# Changing a minibinder against a PilZ domain protein

The target is a PilZ domain-containing protein from an uncultured Oscillibacter species, and the sequence used may be just one domain of it.

Target sequence: MQMKERRKHSRITVNERAWIYHFEESASPSNLEDCLIVDISESGACIQCATCHQEGQPIAFTCQEIMENGLRPVVGVVMWSRRHAEGCWRHGIQFLGLSTQMLRRIQDQVIRAAGKGPGPDGK

The site consists mainly of strands and loops, bearing aromatic, aliphatic and charged side chains. A 90-residue minibinder meets it with its first and fourth helices.

Starting binder: MSKEEEKLIFIILALISYRDYIVQLLDEREKNPDLYSEEQRKLFKRVRKEVDKYDDKTFEKLLEKPPTNKELIEIYQKKMFKLHSELKKQ

The predicted pose of the binder on its target:
């Protein structure tokens, strides 16, 4: 069990389809891949995709709902990575300074979208 | 709008967010100058000078015709990645 920021985090399972882009020296459409936002909180997310991103890797992710509401992609840094299944990696992402507006919309829309599905604690 | 165009828009917006991340990193380091050498602080000033050349207007132009701006997207990402990499070495 990860105890970092435990009292600041209400992680909500969302299992939402998204896009993740990792920043390298060269820009390439191949740096963009489909991913799954497994869960999300005010300060981070667990993101699952086929590529293993190393710790320290800067990434950005978004989903259709974020883009449709005029919100910018969320940038964060990979804090950990681990294999979840064959060809499938999960990454703990830590955000850096989300705006209050972005934070509130993530909380509201994630809670609304997952209100019928289970959160990590809240069913 | 095509799926390819949506992805290009995402990449451009991600670059704006990446630039903002680099600025925030610089702001945080400048709050704690005693943690860094004079050589590092000179690097931070140089990186900030370079990052400041890429404002919101610069990226907003890419959004006007994303498919025709692929070369500029590459140039801007290469610059942001280089600047961030210089900060990571410190």
């Amino acid at each position: 069990m990860q105890m970092k920021e435990r009292r600041k985090h209400s992680r909500i399972t969302v299992n939402e389809r998204a896009w993740i882009y990792h920043f390298e020296e060269s820009a390439s459409p191949s740096n963009l891949e489909d991913c799954l936002i497994v869960d999300i909180s005010e300060s981070g997310a667990c993101i699952q995709c086929a590529t293993c991103h190393q710790e320290g890797q800067p990434i950005a992710f978004t989903c259709q709902e974020i883009m449709e509401n005029g919100l910018r992609p969320v940038v964060g840094v990979v804090m950990w990575s681990r294999r979840h299944a064959e060809g499938c990696w999960r990454h703990g992402i830590q955000f850096l300074g989300l705006s209050t507006q972005m934070l509130r919309r993530i909380q509201d829309q994630v809670i609304r979208a997952a209100g019928k599905g289970p959160g990590p604690d809240g069913k | 709008m095509s799926k390819e165009e949506e992805k290009l828009i995402f990449i451009i917006l991600a670059l704006i967010s990446y630039r903002d991340y680099i600025v925030q990193l610089l702001d945080e380091r400048e709050k704690n100058p005693d943690l860094y050498s004079e050589e590092q602080r000179k690097l931070f000033k140089r990186v900030r000078k370079e990052v400041d050349k890429y404002d919101d207007k610069t990226f907003e132009k890419l959004l006007e015709k994303p498919p025709t701006n692929k070369e500029l997207i590459e140039i801007y990402q290469k610059k942001m990645f280089k600047l961030h990499s210089e900060l990571k070495k410190q």

All structures and binding effects described here are computed predictions rather than laboratory measurements. Each variant is made from, and compared with, the current lead, meaning the best design so far.

## Valine in place of Leu13

Q: Leu13, in the binder's first helix, rests against target Pro73. What does this change do to the interaction?

A: It is predicted to loosen it greatly, so leucine stays. Val13 touches target Arg72 and Pro73, but binder Phe10 loses target Trp19 and Ile20. The shorter side chain, branched near the backbone, may alter how the helix sits.

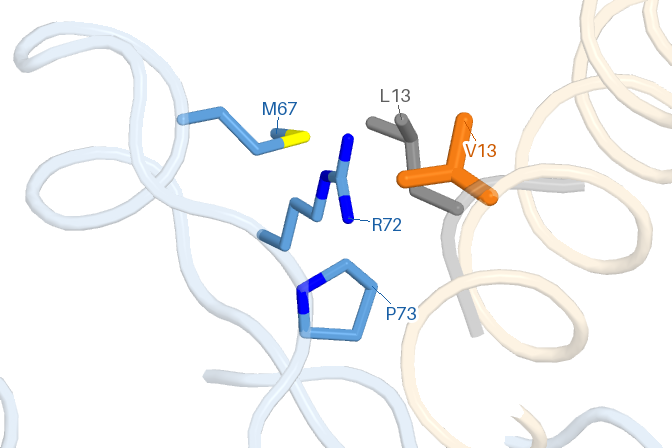
Valine (orange, new) in place of Leu13 (gray, old), with target Met67, Arg72 and Pro73 in blue. In every panel, a dashed line is a polar contact in that particular model; a bond that most other predictions lack is treated as absent in the text.

## Arginine in place of Lys82

Q: Lys82, in the binder's fourth helix, has no lasting target contact. Could you say whether this change is favorable for binding?

A: Yes, it is predicted to be favorable, and the variant becomes the current lead. Arg82 has no lasting contact in this model either, so the contacts do not explain the gain.

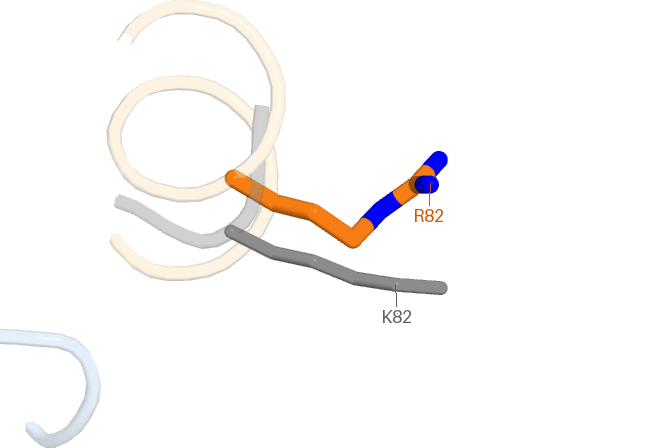
Arginine in place of Lys82, with no target residue near enough to draw.

## Asparagine in place of Gln77

Q: Binder Gln77, in the fourth helix, hydrogen-bonds to target Tyr21 and the Glu24 backbone, and touches target Ala27. Is this variant a stronger binder than the current lead?

A: No, it is predicted to be weaker and is set aside. Asn77 keeps both hydrogen bonds and meets target Phe23, but both it and binder Glu74 lack contact with target Ala27. Reduced packing against that loop may be the cost here.

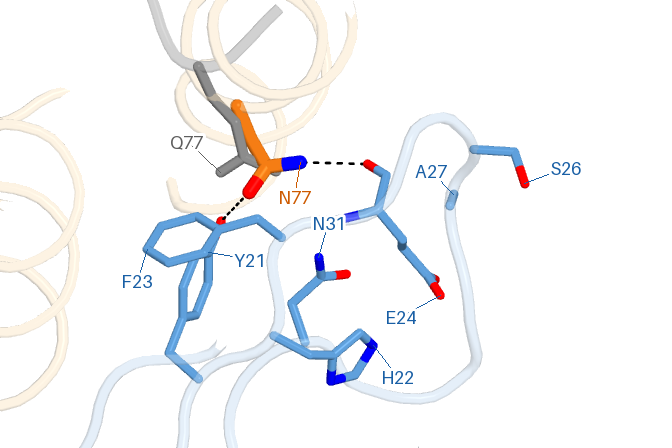
Asparagine in place of Gln77, with target Tyr21, Phe23, Glu24 and Ala27.

## Tyrosine in place of Phe10, lysine in place of Tyr18, isoleucine in place of Phe81

Q: Binder Phe10 nestles among target residues including Trp19, Leu32 and Phe61. Binder Tyr18 touches target Phe23 and Pro58, while binder Phe81 lies along target Phe23 to Glu25. Would you expect these changes to loosen the hold?

A: Yes, the predicted hold is far looser, with no reliable bound arrangement, and the lead stands. Disturbed aromatic packing is plausible, but no single change can be blamed.

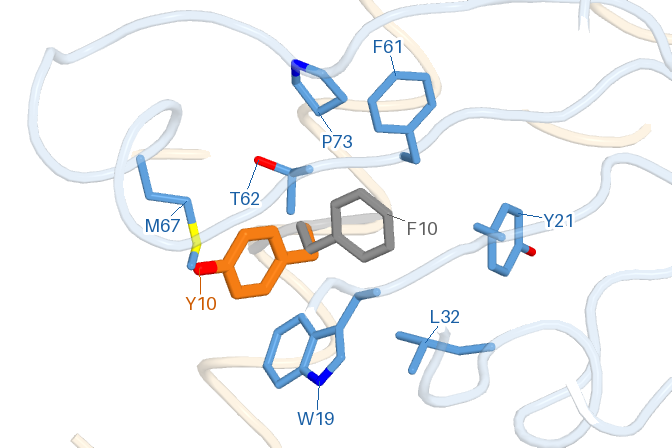
Tyrosine in place of Phe10, overlaid on the earlier pose, with target Trp19, Leu32 and Phe61.

## Aspartate in place of Ser17

Q: Binder Ser17, in the first helix, hydrogen-bonds to the backbone of target Pro73 and touches target Val75. Does aspartate help or hurt?

A: It hurts predicted binding badly and is dropped. Asp17 still touches target Val75, but the hydrogen bond goes, as does the salt bridge from binder Asp20 to target Arg72. A charge is probably costly beside this nonpolar surface.

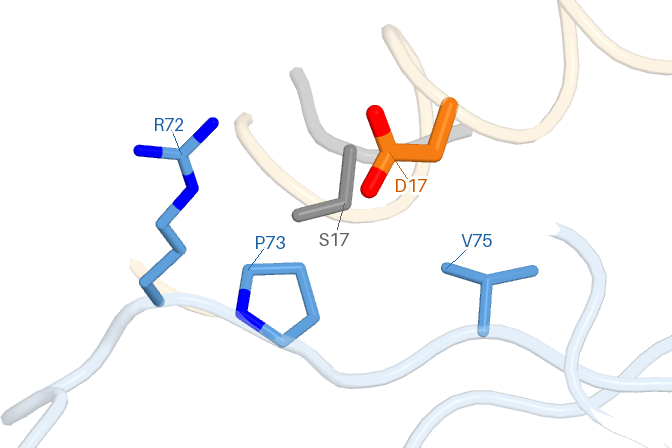
Aspartate in place of Ser17, with target Arg72, Pro73 and Val75.

## Phenylalanine in place of Leu15, leucine in place of Ser17, methionine in place of Glu60

Q: Binder Leu15 touches target Phe23, binder Ser17 bonds to target Pro73, and Glu60, in the binder's third helix, grazes target Arg72. What do these changes do to the interaction?

A: They loosen the modelled interaction greatly, and none is kept. Phe15 meets target Tyr21 and Phe23, Leu17 meets target Pro73 and Val75, and Met60 has no regular partner. The binder shifts and loses its salt bridge to target Arg72, perhaps displaced by the added bulk.

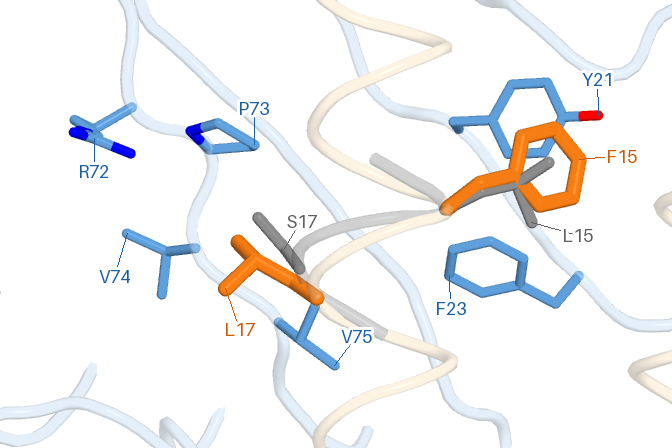
Leucine in place of Ser17 and phenylalanine in place of Leu15, with target Phe23, Pro73 and Val75.

## Valine in place of Ala14

Q: Binder Ala14, in the first helix, sits against target Phe23 and Pro73. Is this a favorable change for binding?

A: No, it is predicted to be highly unfavorable, so alanine stays. The binder can no longer be placed with confidence, suggesting there is little room for valine's extra methyl groups.

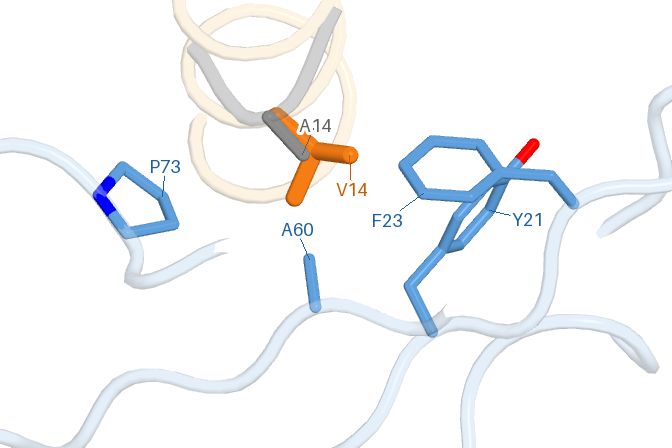
Valine in place of Ala14, with target Tyr21, Phe23, Ala60 and Pro73.

## Leucine in place of Tyr18

Q: Binder Tyr18, in the first helix, spans target Phe23 and Pro58. Does this variant bind more strongly than the current lead?

A: No, its computed binding is weaker, and tyrosine stays. Leu18 keeps target Phe23 but misses Pro58, and binder Lys7 and Phe10 also lose some packing. The ring's longer reach probably matters.

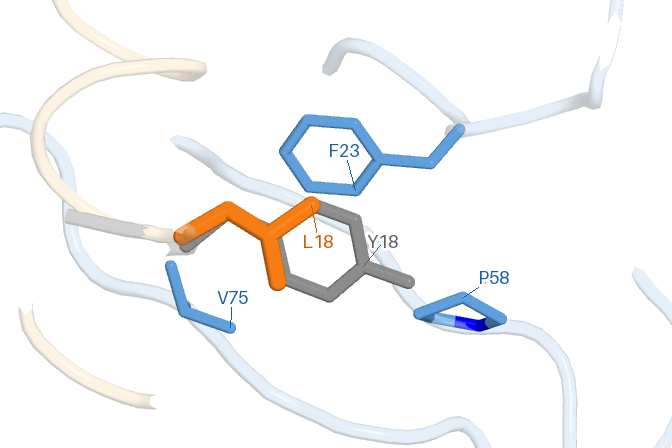
Leucine in place of Tyr18, with target Phe23, Pro58 and Val75.

## Glycine in place of Leu15, threonine in place of Ser17, asparagine in place of Gln77

Q: Binder Leu15 touches target Phe23, binder Ser17 bonds to target Pro73, and binder Gln77 bonds to target Tyr21 and Glu24. Would you expect these changes to loosen the hold?

A: No, they tighten the predicted hold, and this variant becomes the current lead. Gly15 only grazes target Phe23, and Thr17 rests on target Val75 without serine's hydrogen bond. Asn77 bonds to target Tyr21 and touches Phe23, while binder Phe81 gains target Pro58.

Less bulk may let the helices settle differently, though no single change earns the credit. Asn77 was harmful alone, so either its effect depends on its neighbors or the other changes outweigh it.

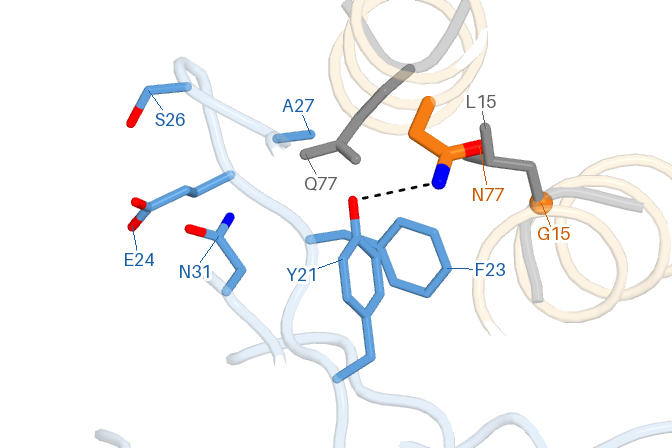
Asparagine in place of Gln77 and glycine in place of Leu15, with target Tyr21, Phe23 and Glu24.

## Leucine in place of Phe10, arginine in place of Tyr18, threonine in place of Asn77

Q: Binder Phe10 fills a largely nonpolar patch, binder Tyr18 spans target Phe23 and Pro58, and binder Asn77 bonds to target Tyr21. Do these changes help or hurt?

A: They hurt predicted binding severely and are discarded. No dependable complex emerges. Removing two rings may contribute, but the effects cannot be separated.

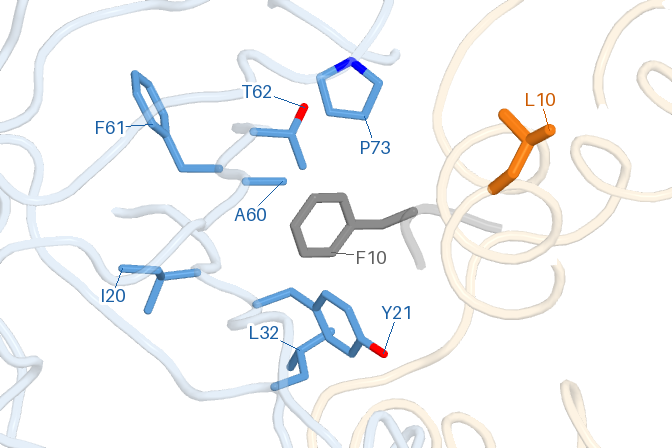
Leucine in place of Phe10, overlaid on the earlier pose, with target Tyr21, Leu32 and Phe61.

## Glutamate in place of Lys3, phenylalanine in place of Tyr21, asparagine in place of Gln90

Q: Binder Lys3 touches target Trp19, the binder's own Tyr21 touches target Leu96 and Gly97, and its terminal Gln90 has no lasting contact. What do these changes do to the interaction?

A: Nothing notable; the predicted interaction holds, and the lead is unchanged. Glu3 still touches target Trp19, Phe21 keeps target Leu96, and Asn90 remains free. Neither the lysine's charge nor the tyrosine's hydroxyl appears essential.

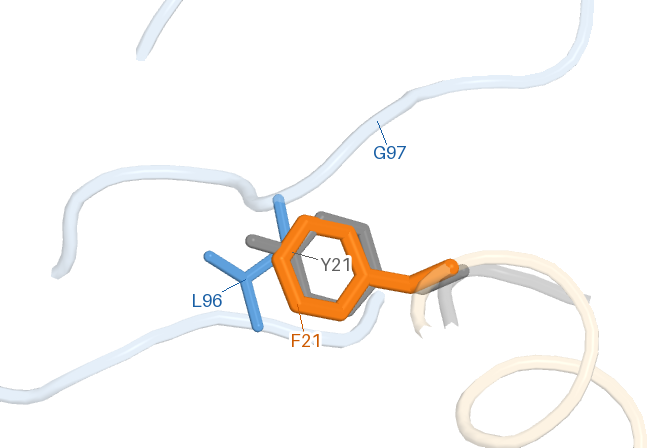
Phenylalanine in place of binder Tyr21, with target Leu96 and Gly97.

## Leucine in place of Phe10

Q: Binder Phe10, in the first helix, contacts target Trp19 to Tyr21, Leu32, Ala60 to Thr62, Met67 and Pro73. Could you say whether this change alone is favorable?

A: No, it is computed to be very unfavorable, so phenylalanine stays. Leu10 retains only target Trp19, Thr62 and Met67, while binder Glu6 and Lys7 lose target Trp19. Leucine is hydrophobic too, but apparently cannot cover what the broad ring does.

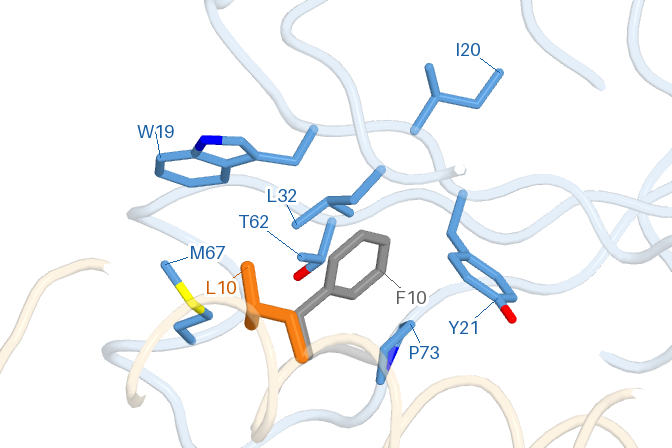
Leucine in place of Phe10, with target Trp19, Leu32, Thr62 and Met67.

## Glutamate in place of Ala14, asparagine in place of Tyr18, isoleucine in place of Phe81

Q: Binder Ala14 now lightly brushes target Phe23, Ala60, Pro73 and Val75, while binder Tyr18 and Phe81 share target Phe23 and Pro58. Is this variant a stronger binder than the current lead?

A: No, it is predicted to be far weaker and is set aside. It finds no convincing position on the target. Polar groups facing a nonpolar surface and the loss of rings could both contribute.

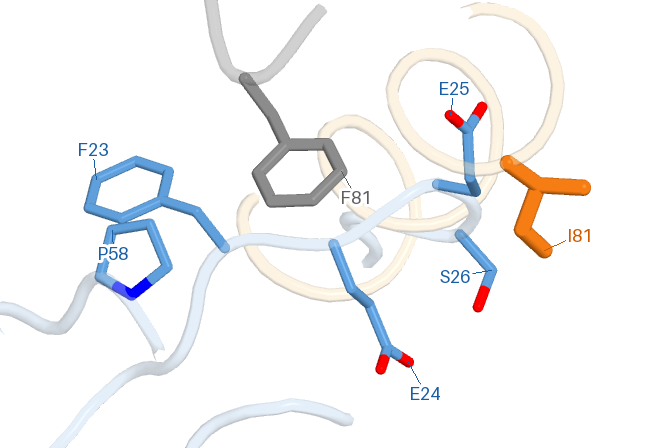
Isoleucine in place of Phe81, overlaid on the earlier pose, with target Phe23, Glu25 and Pro58.

## Lysine in place of Leu72, glutamate in place of Arg82, leucine in place of His84

Q: In the current lead's fourth helix, Leu72 has no regular target partner, Arg82 now forms a salt bridge with target Glu25, and His84 grazes target Pro58. Would you expect these changes to loosen the hold?

A: Yes, the modelled hold loosens sharply, and the lead stands. Lys72 and Glu82 make no lasting contact, and Leu84 still only grazes target Pro58. Replacing a salt bridge with like charges is a plausible cause, although that change is not tested alone.

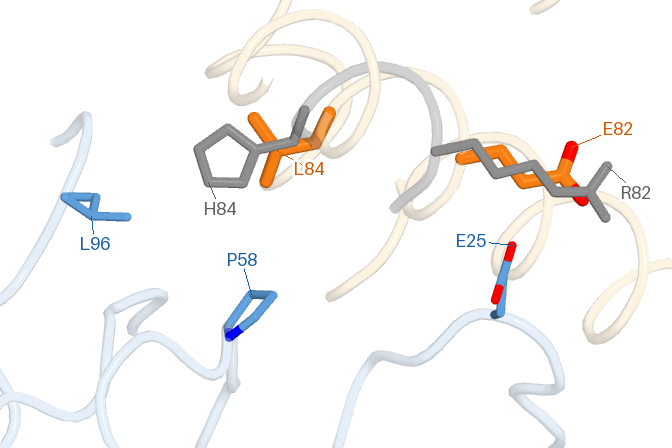
Glutamate in place of Arg82 and leucine in place of His84, with target Glu25, Pro58 and Leu96.

## Glutamine in place of Glu6, proline in place of Asp20, glutamate in place of Phe81

Q: Binder Glu6 touches target Trp19, binder Asp20 pairs with target Arg72, and binder Phe81 covers target Phe23 to Glu25 and Pro58. Do these changes help or hurt?

A: They hurt computed binding greatly, leaving no trustworthy placement, and none is kept. Proline may disrupt the helix and cannot form the salt bridge, while Glu81 would face an acidic target loop.

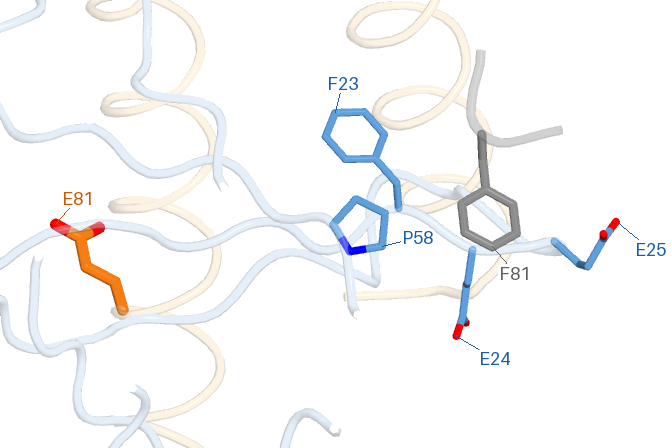
Glutamate in place of Phe81, overlaid on the earlier pose, with target Phe23, Glu24 and Glu25.

## Methionine in place of Ile11

Q: Binder Ile11, in the first helix, fits against target Tyr21, Pro29 and Leu32. What does this change do to the interaction?

A: It is predicted to loosen it severely, so isoleucine stays. Met11 keeps only target Tyr21, the binder shifts, and its Phe81 and Arg82 both lose target Glu25. A compact, branched side chain seems to fit better than a long, flexible one.

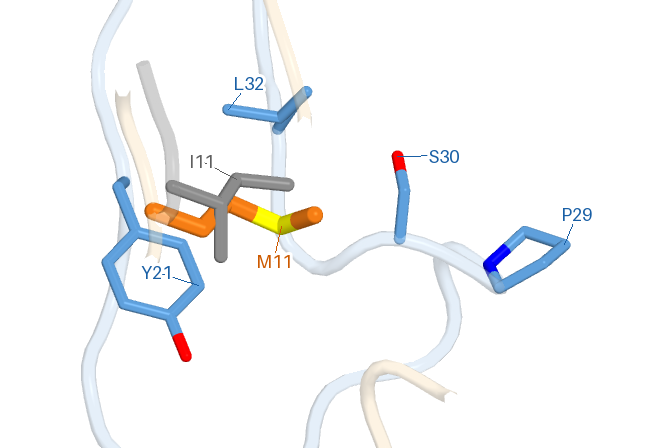
Methionine in place of Ile11, with target Tyr21, Pro29 and Leu32.

## Glycine in place of Ala14, proline in place of Thr17, isoleucine in place of Val51

Q: Binder Ala14 brushes the surface around target Pro73, binder Thr17 touches target Val75, and Val51, in the binder's second helix, has no lasting contact. Are these changes favorable for binding?

A: No, the prediction is strongly unfavorable, and they are dropped. The binder's position becomes uncertain. Glycine and proline both tend to destabilize helices, so the first helix may suffer.

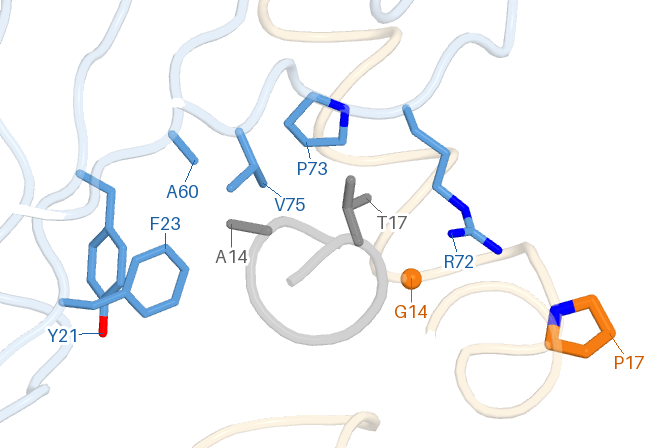
Glycine in place of Ala14 and proline in place of Thr17, overlaid on the earlier pose, with target Phe23, Pro73 and Val75.

## Valine in place of both Ala14 and Thr17, tyrosine in place of Phe81

Q: Binder Ala14 grazes target Phe23 and Pro73, binder Thr17 meets target Val75, and binder Phe81 lies along target Phe23 to Glu25. Is this variant a stronger binder than the current lead?

A: No, it is modelled as far weaker, without a reliable bound structure, and the lead stands. Val14 was very damaging alone in an earlier lead and may suffice to explain this, leaving the other changes hard to judge.

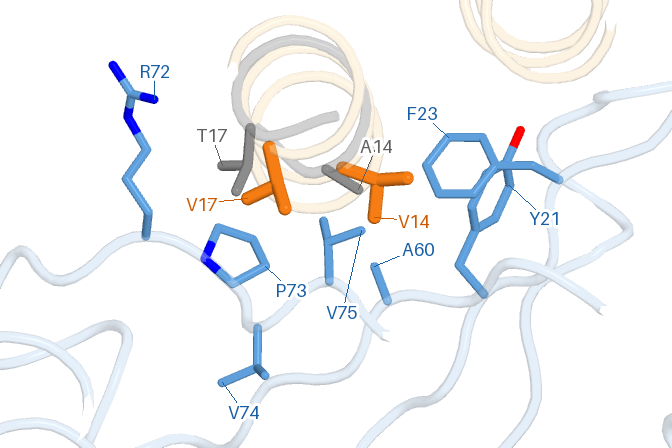
Valine in place of Thr17 and Ala14, overlaid on the earlier pose, with target Phe23, Pro73 and Val75.

## Methionine in place of Ile11, arginine in place of Ile16, phenylalanine in place of Tyr21

Q: Binder Ile11 meets target Tyr21, Pro29 and Leu32, binder Ile16 grazes target Arg72, and binder Tyr21 touches target Leu96 and Gly97. Would you expect these changes to loosen the hold?

A: Yes, the predicted hold loosens, and none is kept. Met11 again reaches only target Tyr21, Arg16 puts a positive charge beside target Arg72, and Phe21 keeps both partners. Lost packing and repulsion may contribute, though the contacts do not clearly explain why the loss is smaller than with Met11 alone.

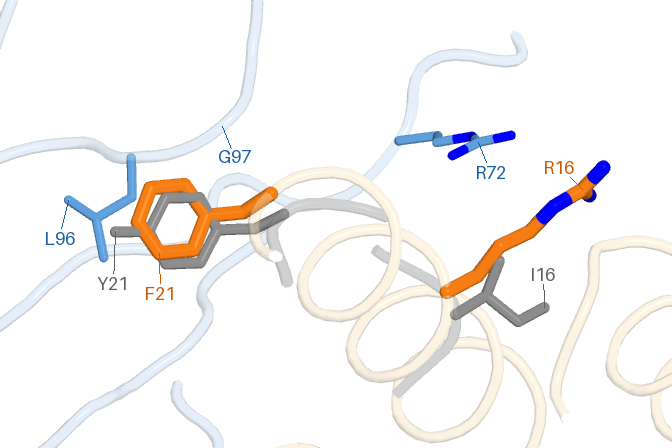
Phenylalanine in place of binder Tyr21 and arginine in place of Ile16, with target Arg72, Leu96 and Gly97.

## The final design and what the target wants

The best design overall carries glycine in place of Leu15, threonine in place of Ser17, asparagine in place of Gln77 and arginine in place of Lys82. It is predicted to bind better than the starting design, and its interface is modelled with confidence.

Final binder: MSKEEEKLIFIILAGITYRDYIVQLLDEREKNPDLYSEEQRKLFKRVRKEVDKYDDKTFEKLLEKPPTNKELIEIYNKKMFRLHSELKKQ

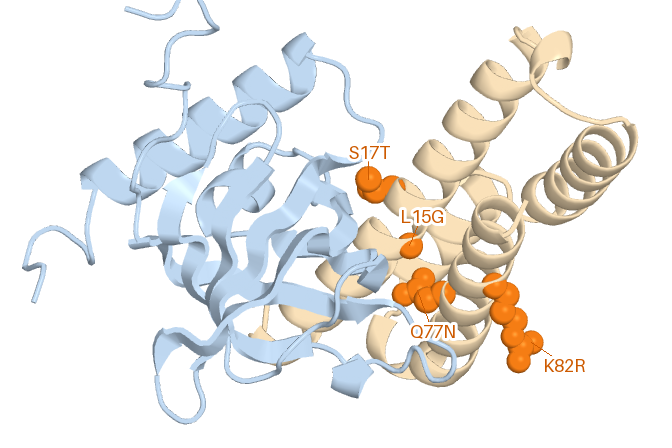
The final complex, with the target pale blue, the binder pale orange and side chains that differ from the start as orange spheres.

The predictions favor a closely fitted first helix. It offers a broad ring at binder position 10 for the patch around target Trp19 and Phe61, isoleucine at 11, a small alanine at 14, and tyrosine at 18 to span target Phe23 and Pro58. Binder position 17 suits a small, uncharged side chain, and binder Asp20 complements target Arg72.

On the binder's fourth helix, they favor arginine at 82 near target Glu25, and keeping Phe81 against target Phe23, although Phe81 is never changed alone. Binder Gly15, Thr17 and Asn77 are supported only as a set, while positions 3, 21 and 90 appear to tolerate the changes tried.

The predictions argue against extra bulk at binder position 14, a negative charge at 17, leucine for the rings at 10 or 18, methionine at 11 and valine at 13. With less certainty, they also discourage proline in the first helix and like charges facing target Glu25 or Arg72.